Student: How does this starting minibinder sit on its target, an OmpA-like domain-containing protein from Paraburkholderia?

Target: MSFRYRTLVAVLSLCAGLCGPVFAEQSINAVAKHRPSSTGCRFVEHVELQLPFNTIALSKDNRLSIEKAVKETKKWPDVRIQAIVIAGAYIGERDLDILQDRRGEVVKGYLRKLGIPSADIYVEPKTLTDVFAQKLPDGSTRVSQIEIELSPICKGSCEWMCDDPRLWPPTTPTNP

Starting design: KRLDLVYSEEIQLPDGINLIIRIFKIRNTLRIELIFERDGKELLARSRTVFEGEDFDIRDILKR

Backbone model:
């Protein structure tokens, strides 16, 4: 088994009957008992970028969005940052394989400029079908061809981050 | 680098909907993708990155 049974069981429980009220309630209660902190604790910065069709260049706004996300990750103490780049091309664009490859290279280059080592950057090409497209009233199509997800790299589990007081300063009893 | 696909499954749900589950591993993290389709047409895609050993509520992956 190349990954943990717990993750697999949790995903399968969604499909097998997690929507059933009894199973979902019992699973939630069991997690709450073992972890006083919320299981919704999440350390991810997510960016979606729109590019003009058939282009690879990052606009100024695209670069600012990436930079802002990377700066937000600097708030995470004692971790390195990994980046997952989904280098997409919409099915209505030309030369999809070339767009995917070049967009991935451009985003990776910018992330490296912002201080994320190449070894911590993952690039996956993706062909985007019409479900990812928004048809605008003027007849044009809007799609976010690039997705970037920044997350922490911990030596072991990153679970300690959910309880770290540097990230979660103490709250008063009247303000949760 | 490319993501390492470590698990994939397709599960049939009511109303002719297929749920495709893909899990990728990056060091001590997993990226979980859920794709809902009908008749080969993707209806909805959601993803979440979780830490190995993290207990997570799968319903959070489905939130907008």
């Amino acid at each position: 088994m190349s990954f943990r049974y717990r993750t697999l069981v949790a995903v399968l429980s969604l499909c097998a009957g997690l929507c059933g009220p009894v199973f979902a309630e019992q699973s939630i209660n069991a997690v709450a008992k073992h972890r006083p902190s919320s299981t919704g604790c999440r350390f991810v910065e997510h960016v979606e970028l729109q590019l003009p069709f058939n282009t690879i260049a990052l606009s100024k706004d695209n670069r600012l969005s990436i930079e802002k996300a990377v700066k937000e990750t600097k708030k995470w103490p004692d971790v390195r940052i990994q980046a997952i780049v989904i280098a997409g091309a919409y099915i209505g664009e030309r030369d999809l394989d070339i767009l995917q490859d070049r967009r991935g290279e451009v985003v990776k280059g910018y992330l490296r400029k912002l201080g994320i080592p190449s070894a911590d950057i993952y690039v996956e090409p993706k062909t985007l079908t019409d479900v990812f497209a928004q048809k605008l009233p003027d007849g044009s199509t809007r799609v976010s061809q690039i997705e970037i997800e920044l997350s922490p790299i911990c030596k072991g589990s990153c679970e300690w981050m959910c309880d770290d007081p540097r990230l979660w300063p103490p709250t008063t009893p009247t303000n949760p | 680098k490319r993501l390492d696909l470590v698990y994939s499954e397709e599960i049939q749900l009511p109303d002719g909907i297929n749920l495709i589950i893909r899990i990728f591993k990056i060091r001590n993290t997993l990226r979980i993708e859920l794709i809902f389709e009908r008749d080969g047409k993707e209806l909805l895609a959601r993803s979440r990155t979780v830490f190995e050993g993290e207990d997570f509520d799968i319903r959070d992956i489905l939130k907008r």

Tutor: Its N-terminal loop runs along a target strand, with binder L3 and I26 both against target I84 and Y122. Binder R27 forms a salt bridge with target D120, and binder R31 with target E147 and E149. Binder F51 rests on target P152 and C158. All structures and binding effects here are computed, not measured.

Student: We compare each mutant with the best design so far, the template. Is I26D+T29V+A45M predicted to bind less well?

Tutor: Yes, less well, and it has no reliable pose. These swaps all fall in binder strands. In the template, I26 lies against target Q82, I84 and Y122, T29 hydrogen-bonds to target Q82, and A45 touches target F132. Putting aspartate's charge on a hydrophobic patch could be costly, but this mutant cannot single out any swap.

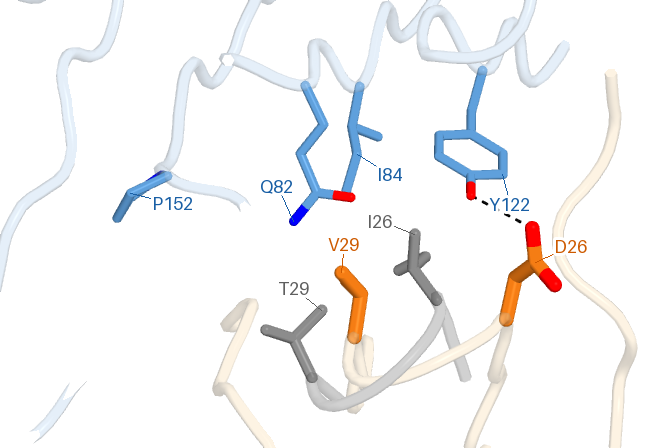
The I26D and T29V swaps near target Q82, I84, Y122 and P152, with old side chains gray, new ones orange and target residues blue. These views use one predicted model apiece and draw its polar contacts as dashes; the text goes by what most predictions agree on, which may be fewer bonds.

Student: Does K1R still hold onto the target as well as before?

Tutor: Yes, about as well in the prediction. At the binder's N-terminus, arginine keeps lysine's contacts with target A119 and Y122 and its backbone pairing with target V123. Both side chains are long and positive, which probably makes them interchangeable. The pose shifts and binder R2 gains a salt bridge to target E124, without clear benefit. We keep the template.

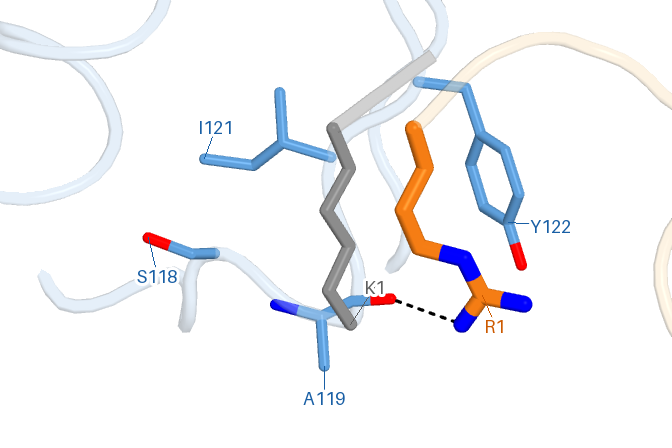
The K1R swap beside target S118, A119, I121 and Y122.

Student: Consider D55L. Does it raise, lower or preserve binding?

Tutor: It is predicted to preserve it. The aspartate, in a binder loop, only grazes target R35. In a shifted pose, leucine settles against target H34 and R35. That extra contact may just offset losing a negative charge near an arginine. The template stays.

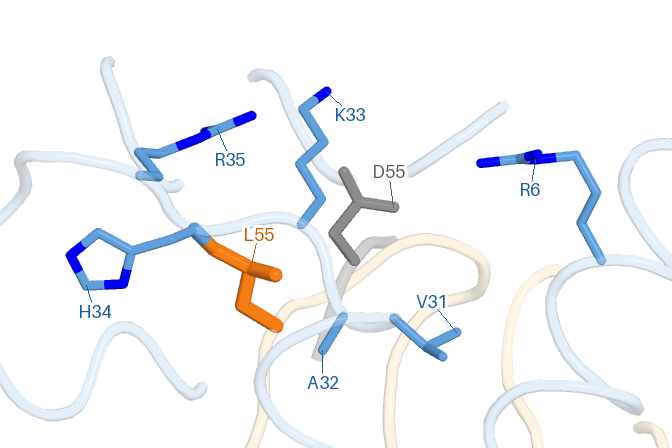
The D55L swap near target H34 and R35.

Student: Tighter or looser binding after I11R?

Tutor: Neither, really, by the prediction. I11, in the binder's first strand, has no lasting contact with the target in this template. The mutant's pose is too uncertain to say where arginine goes, so the tie is weak evidence that a charge suits this spot.

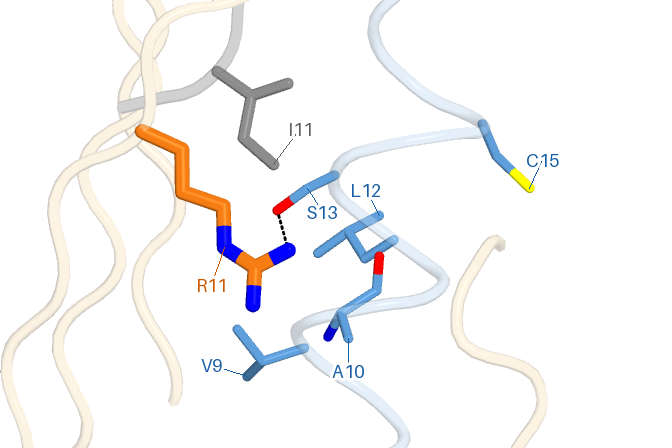
The I11R swap near target V9, L12 and S13.

Student: Would you be able to tell me whether R59W damages the interface?

Tutor: No, predicted binding holds. R59, in the binder's helix, leans on target I28. Tryptophan finds no stable contact as the pose moves. This suggests that the arginine contact matters little, and that a large aromatic ring does not automatically find a partner.

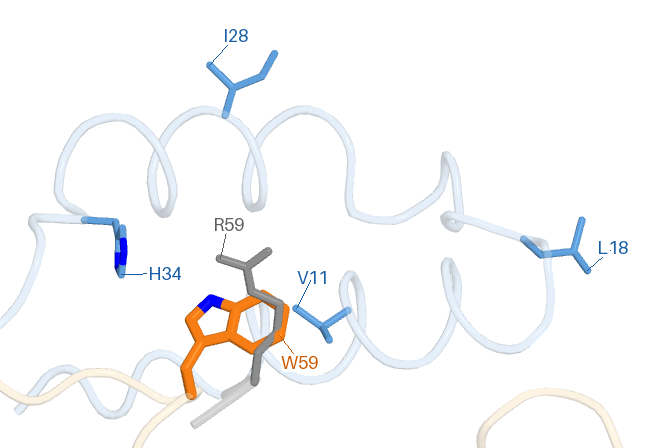
The R59W swap with target I28 and H34 among the residues drawn.

Student: Might L19Q be expected to bind more poorly?

Tutor: No, binding should be similar. At this position in the binder's second strand, neither hydrophobic leucine nor polar glutamine consistently touches the target. The pose shifts, but the swap has little interface to affect.

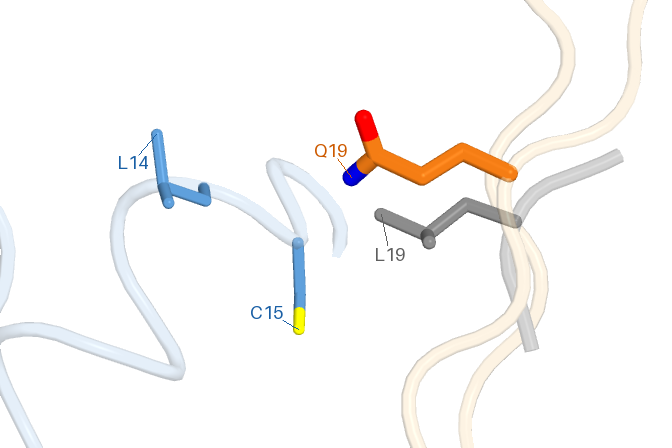
The L19Q swap near target L14 and C15.

Student: Does R48S bind less well than the template?

Tutor: No, it is predicted to do about as well. R48, in the binder's fourth strand, presses against target R42, bringing positive charges together. Serine would remove both the repulsion and the packing, which might cancel, but no dependable pose is available to check that. We still have the starting design as our template.

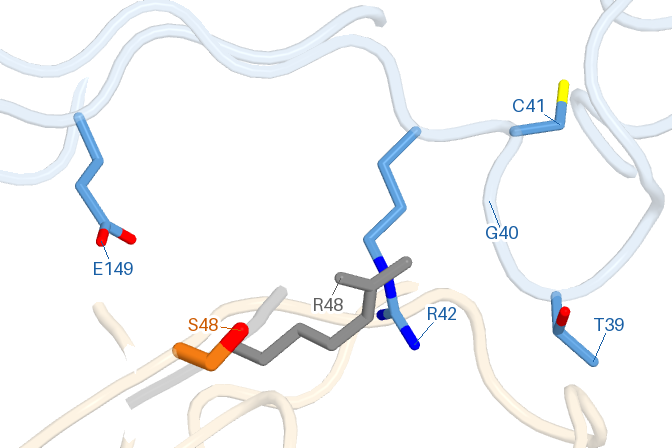
The R48S swap near target C41, R42 and E149.

Student: Does D4P hold on as well as before?

Tutor: Yes, and even better in the prediction. D4, in the binder's N-terminal loop, makes no regular contact, whereas proline sits against target Y122. Proline rings pack well on aromatic rings, and their rigidity may also steady this loop. As the pose adjusts, binder R31 reaches target I86 and the backbone of binder T49 hydrogen-bonds to target R42. Binder I26 loses its packing on target Q82, and binder N28 its bond to the backbone of target K155. D4P joins the template.

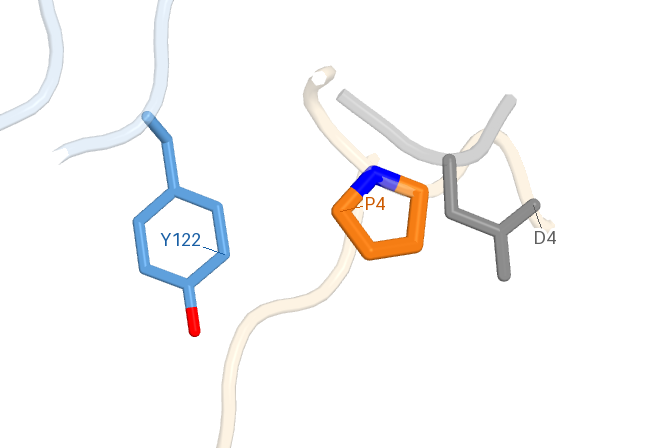
The D4P swap beside target Y122.

Student: Consider Y7V+I21D+L44V. Does it raise, lower or preserve binding?

Tutor: It lowers predicted binding sharply, and no trustworthy pose emerges. The old contacts explain little: of these binder strand residues, Y7 and I21 have no consistent target partner, and L44 merely brushes target V131. Aspartate in a hydrophobic strand position might upset the binder's own fold, but the swaps are not separated.

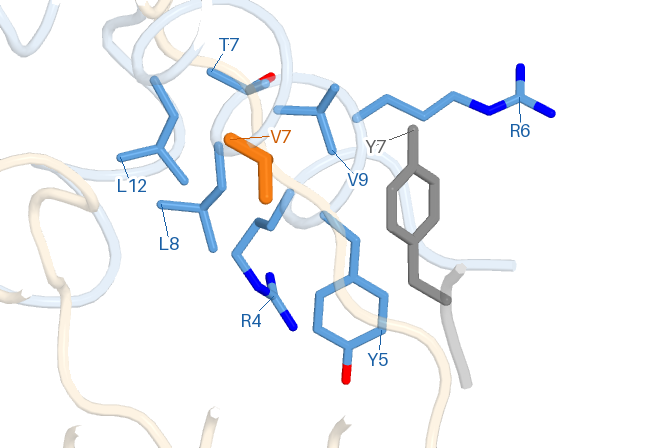
The Y7V swap near target Y5, L8 and V9, with the mutant laid onto the earlier design's pose.

Student: Tighter or looser after R2I+L3F+E42G?

Tutor: Far looser, as modelled, with the pose left uncertain. In the template's N-terminal loop, R2 pairs with target E124 and touches target P125, while L3 fits against target I84, Y122 and E124. Binder E42, in the fourth strand, hydrogen-bonds to target T129. Isoleucine cannot make the salt bridge, phenylalanine may crowd leucine's spot, and glycine has no side chain to offer. Any of these could contribute.

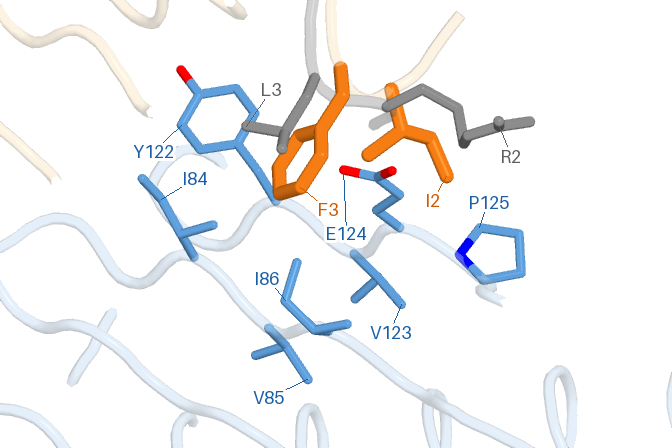
The R2I and L3F swaps near target I84, Y122, E124 and P125.

Student: Can you tell me whether I35V damages the interface?

Tutor: No, it is expected to benefit binding, and it enters the template. Valine trims a carbon from this side chain in the binder's third strand, and the pose shifts. Neither residue keeps contact with the target, so the contacts leave the gain unexplained.

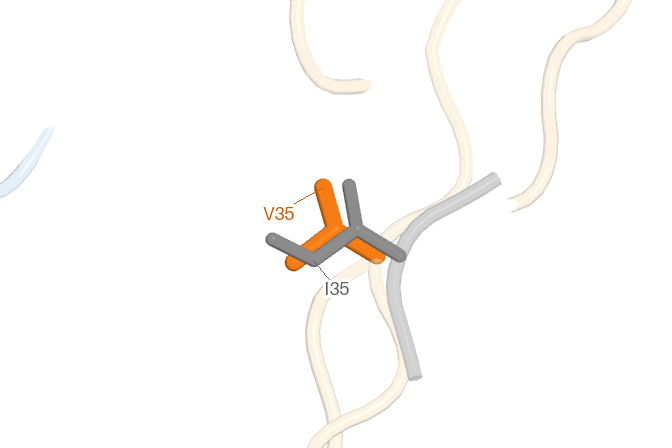
The I35V swap, with no target residue close enough to be drawn.

Student: Might T29V alone be expected to bind more poorly?

Tutor: No, it should bind better. In the binder's third strand, threonine hydrogen-bonds to target Q82, while the similarly shaped valine only skims target Q82 and S151. That bond seems dispensable, and the gain may come through the altered pose. Binder K1 now hydrogen-bonds to target Y122, although binder R31 leaves target I84 and nears the like-charged target K126, and binder R48 stops packing on target R42.

We carry T29V forward. It was also part of I26D+T29V+A45M, which casts suspicion on the other swaps there, though the template has since changed.

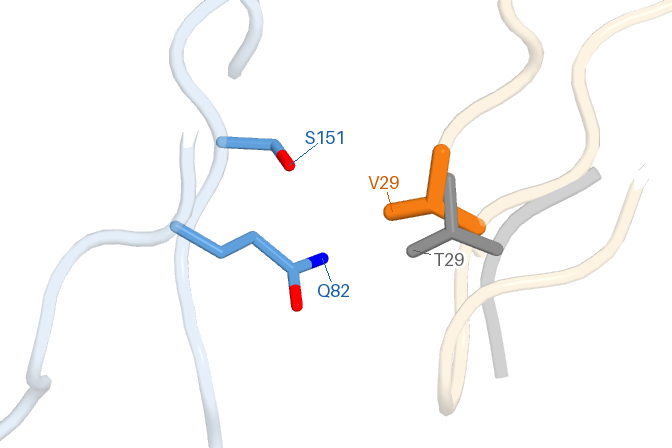
The T29V swap near target Q82 and S151.

Student: Does F24L+L44Y+F56R bind less well than the template?

Tutor: Yes, predicted binding is weaker. In the binder's strands, leucine loses F24's faint contact with target E124, and Y44 touches target V131 as lightly as L44 does. In a binder loop, arginine gives up F56's packing on target F3. The shifted pose adds contacts, including binder Y7 with target T7, but breaks the hydrogen bonds from binder K1 to target Y122 and from binder L3's backbone to target E124. Losing the aromatic contact or loosening the N-terminal loop could explain the drop, but no swap is isolated.

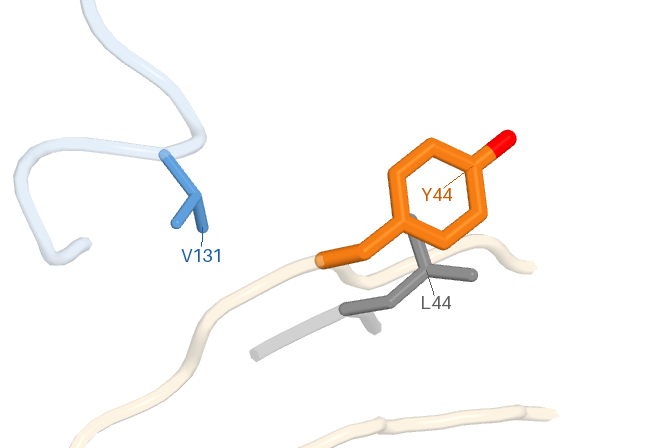
The L44Y swap near target V131.

Student: Does L3V hold on as well as before?

Tutor: No, it is predicted to hold on far less well, with no convincing pose. Binder L3 nestles against target I84, Y122 and E124, and its backbone hydrogen-bonds to that glutamate. Valine is also hydrophobic, but it is shorter and branches next to the backbone, so it probably cannot fill the same space.

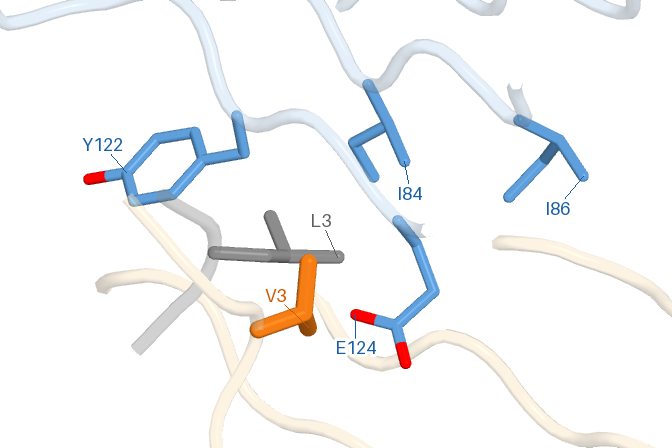
The L3V swap near target I84, I86, Y122 and E124.

Student: Consider L3A. Does it raise, lower or preserve binding?

Tutor: It greatly lowers computed binding, again without a reliable pose. Alanine leaves only a methyl group to meet target I84 and Y122. Since it is unbranched, valine's branching cannot be the whole story; missing reach fits both results. The phenylalanine mutant also fared badly, perhaps from poor fit, but it carried other swaps. Leucine stays.

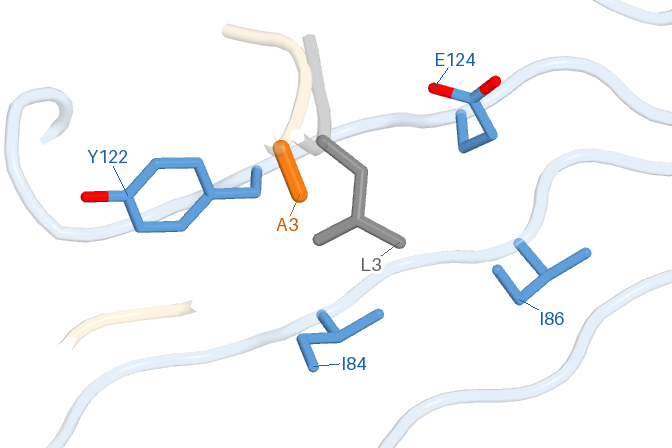
The L3A swap near target I84, Y122 and E124, with the mutant laid onto the earlier design's pose.

Student: Tighter or looser after E10K+F24Y+R64Q?

Tutor: Tighter, according to the prediction, so these swaps join the template. E10K reverses a charge in the binder's first strand and R64Q removes one at its C-terminus, with no persistent target contact before or after. Y24 adds a hydroxyl but, like F24, only grazes target E124. The pose moves, yet these contacts do not account for the gain, and no single swap can take credit.

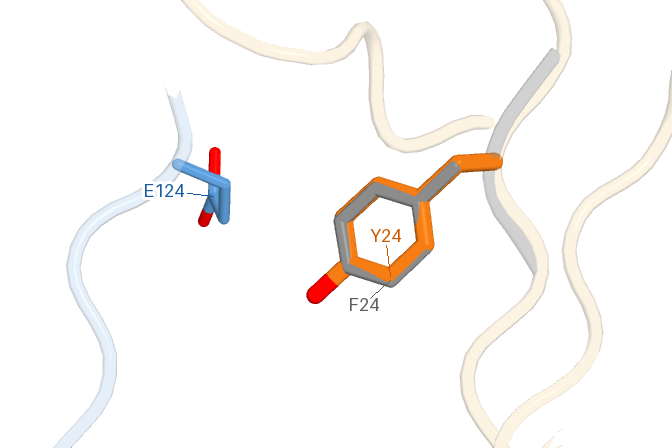
The F24Y swap near target E124, with the old binder laid onto the new pose.

Student: Which design is best overall?

Tutor: That one, carrying D4P+E10K+F24Y+T29V+I35V+R64Q. It is predicted to bind far better than the start, with a confidently modelled interface.

Final design: KRLPLVYSEKIQLPDGINLIIRIYKIRNVLRIELVFERDGKELLARSRTVFEGEDFDIRDILKQ

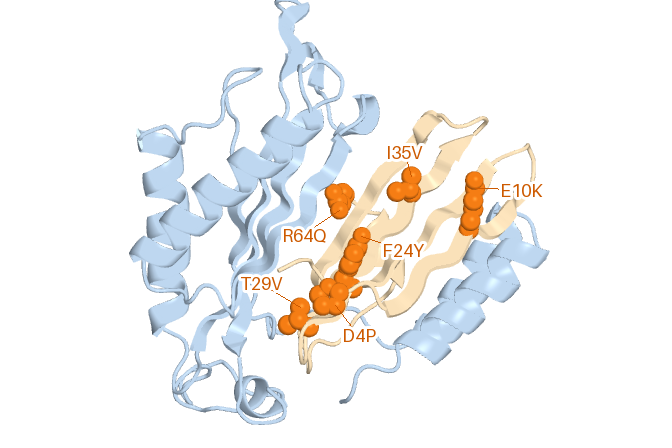
The whole final complex, with the target pale blue, the binder pale orange and side chains that differ from the start as orange spheres.

Student: So what does this target want from a binder?

Tutor: Above all, the predictions favor a close hydrophobic fit around target I84 and Y122: leucine at binder position 3, proline at 4, and I26 alongside. A long positive side chain suits position 1, and valine beats threonine at 29 and isoleucine at 35.

The final model also pairs binder R2, R27 and R31 with the target's acidic residues, and binder E54 with target R42. Binder F51 rests on target F43, P152, C158 and M161, while binder V6, Y7, I11, L13 and F56 offer hydrophobic surfaces to the target's N-terminal helix. Most of these are not examined singly, so their importance is less certain.

The predictions argue most clearly against shrinking L3. More tentatively, they disfavor aspartate at hydrophobic strand positions such as 21 and 26. Added hydrophobic bulk at 55 or 59 brings no predicted gain, so fit appears to matter more than size.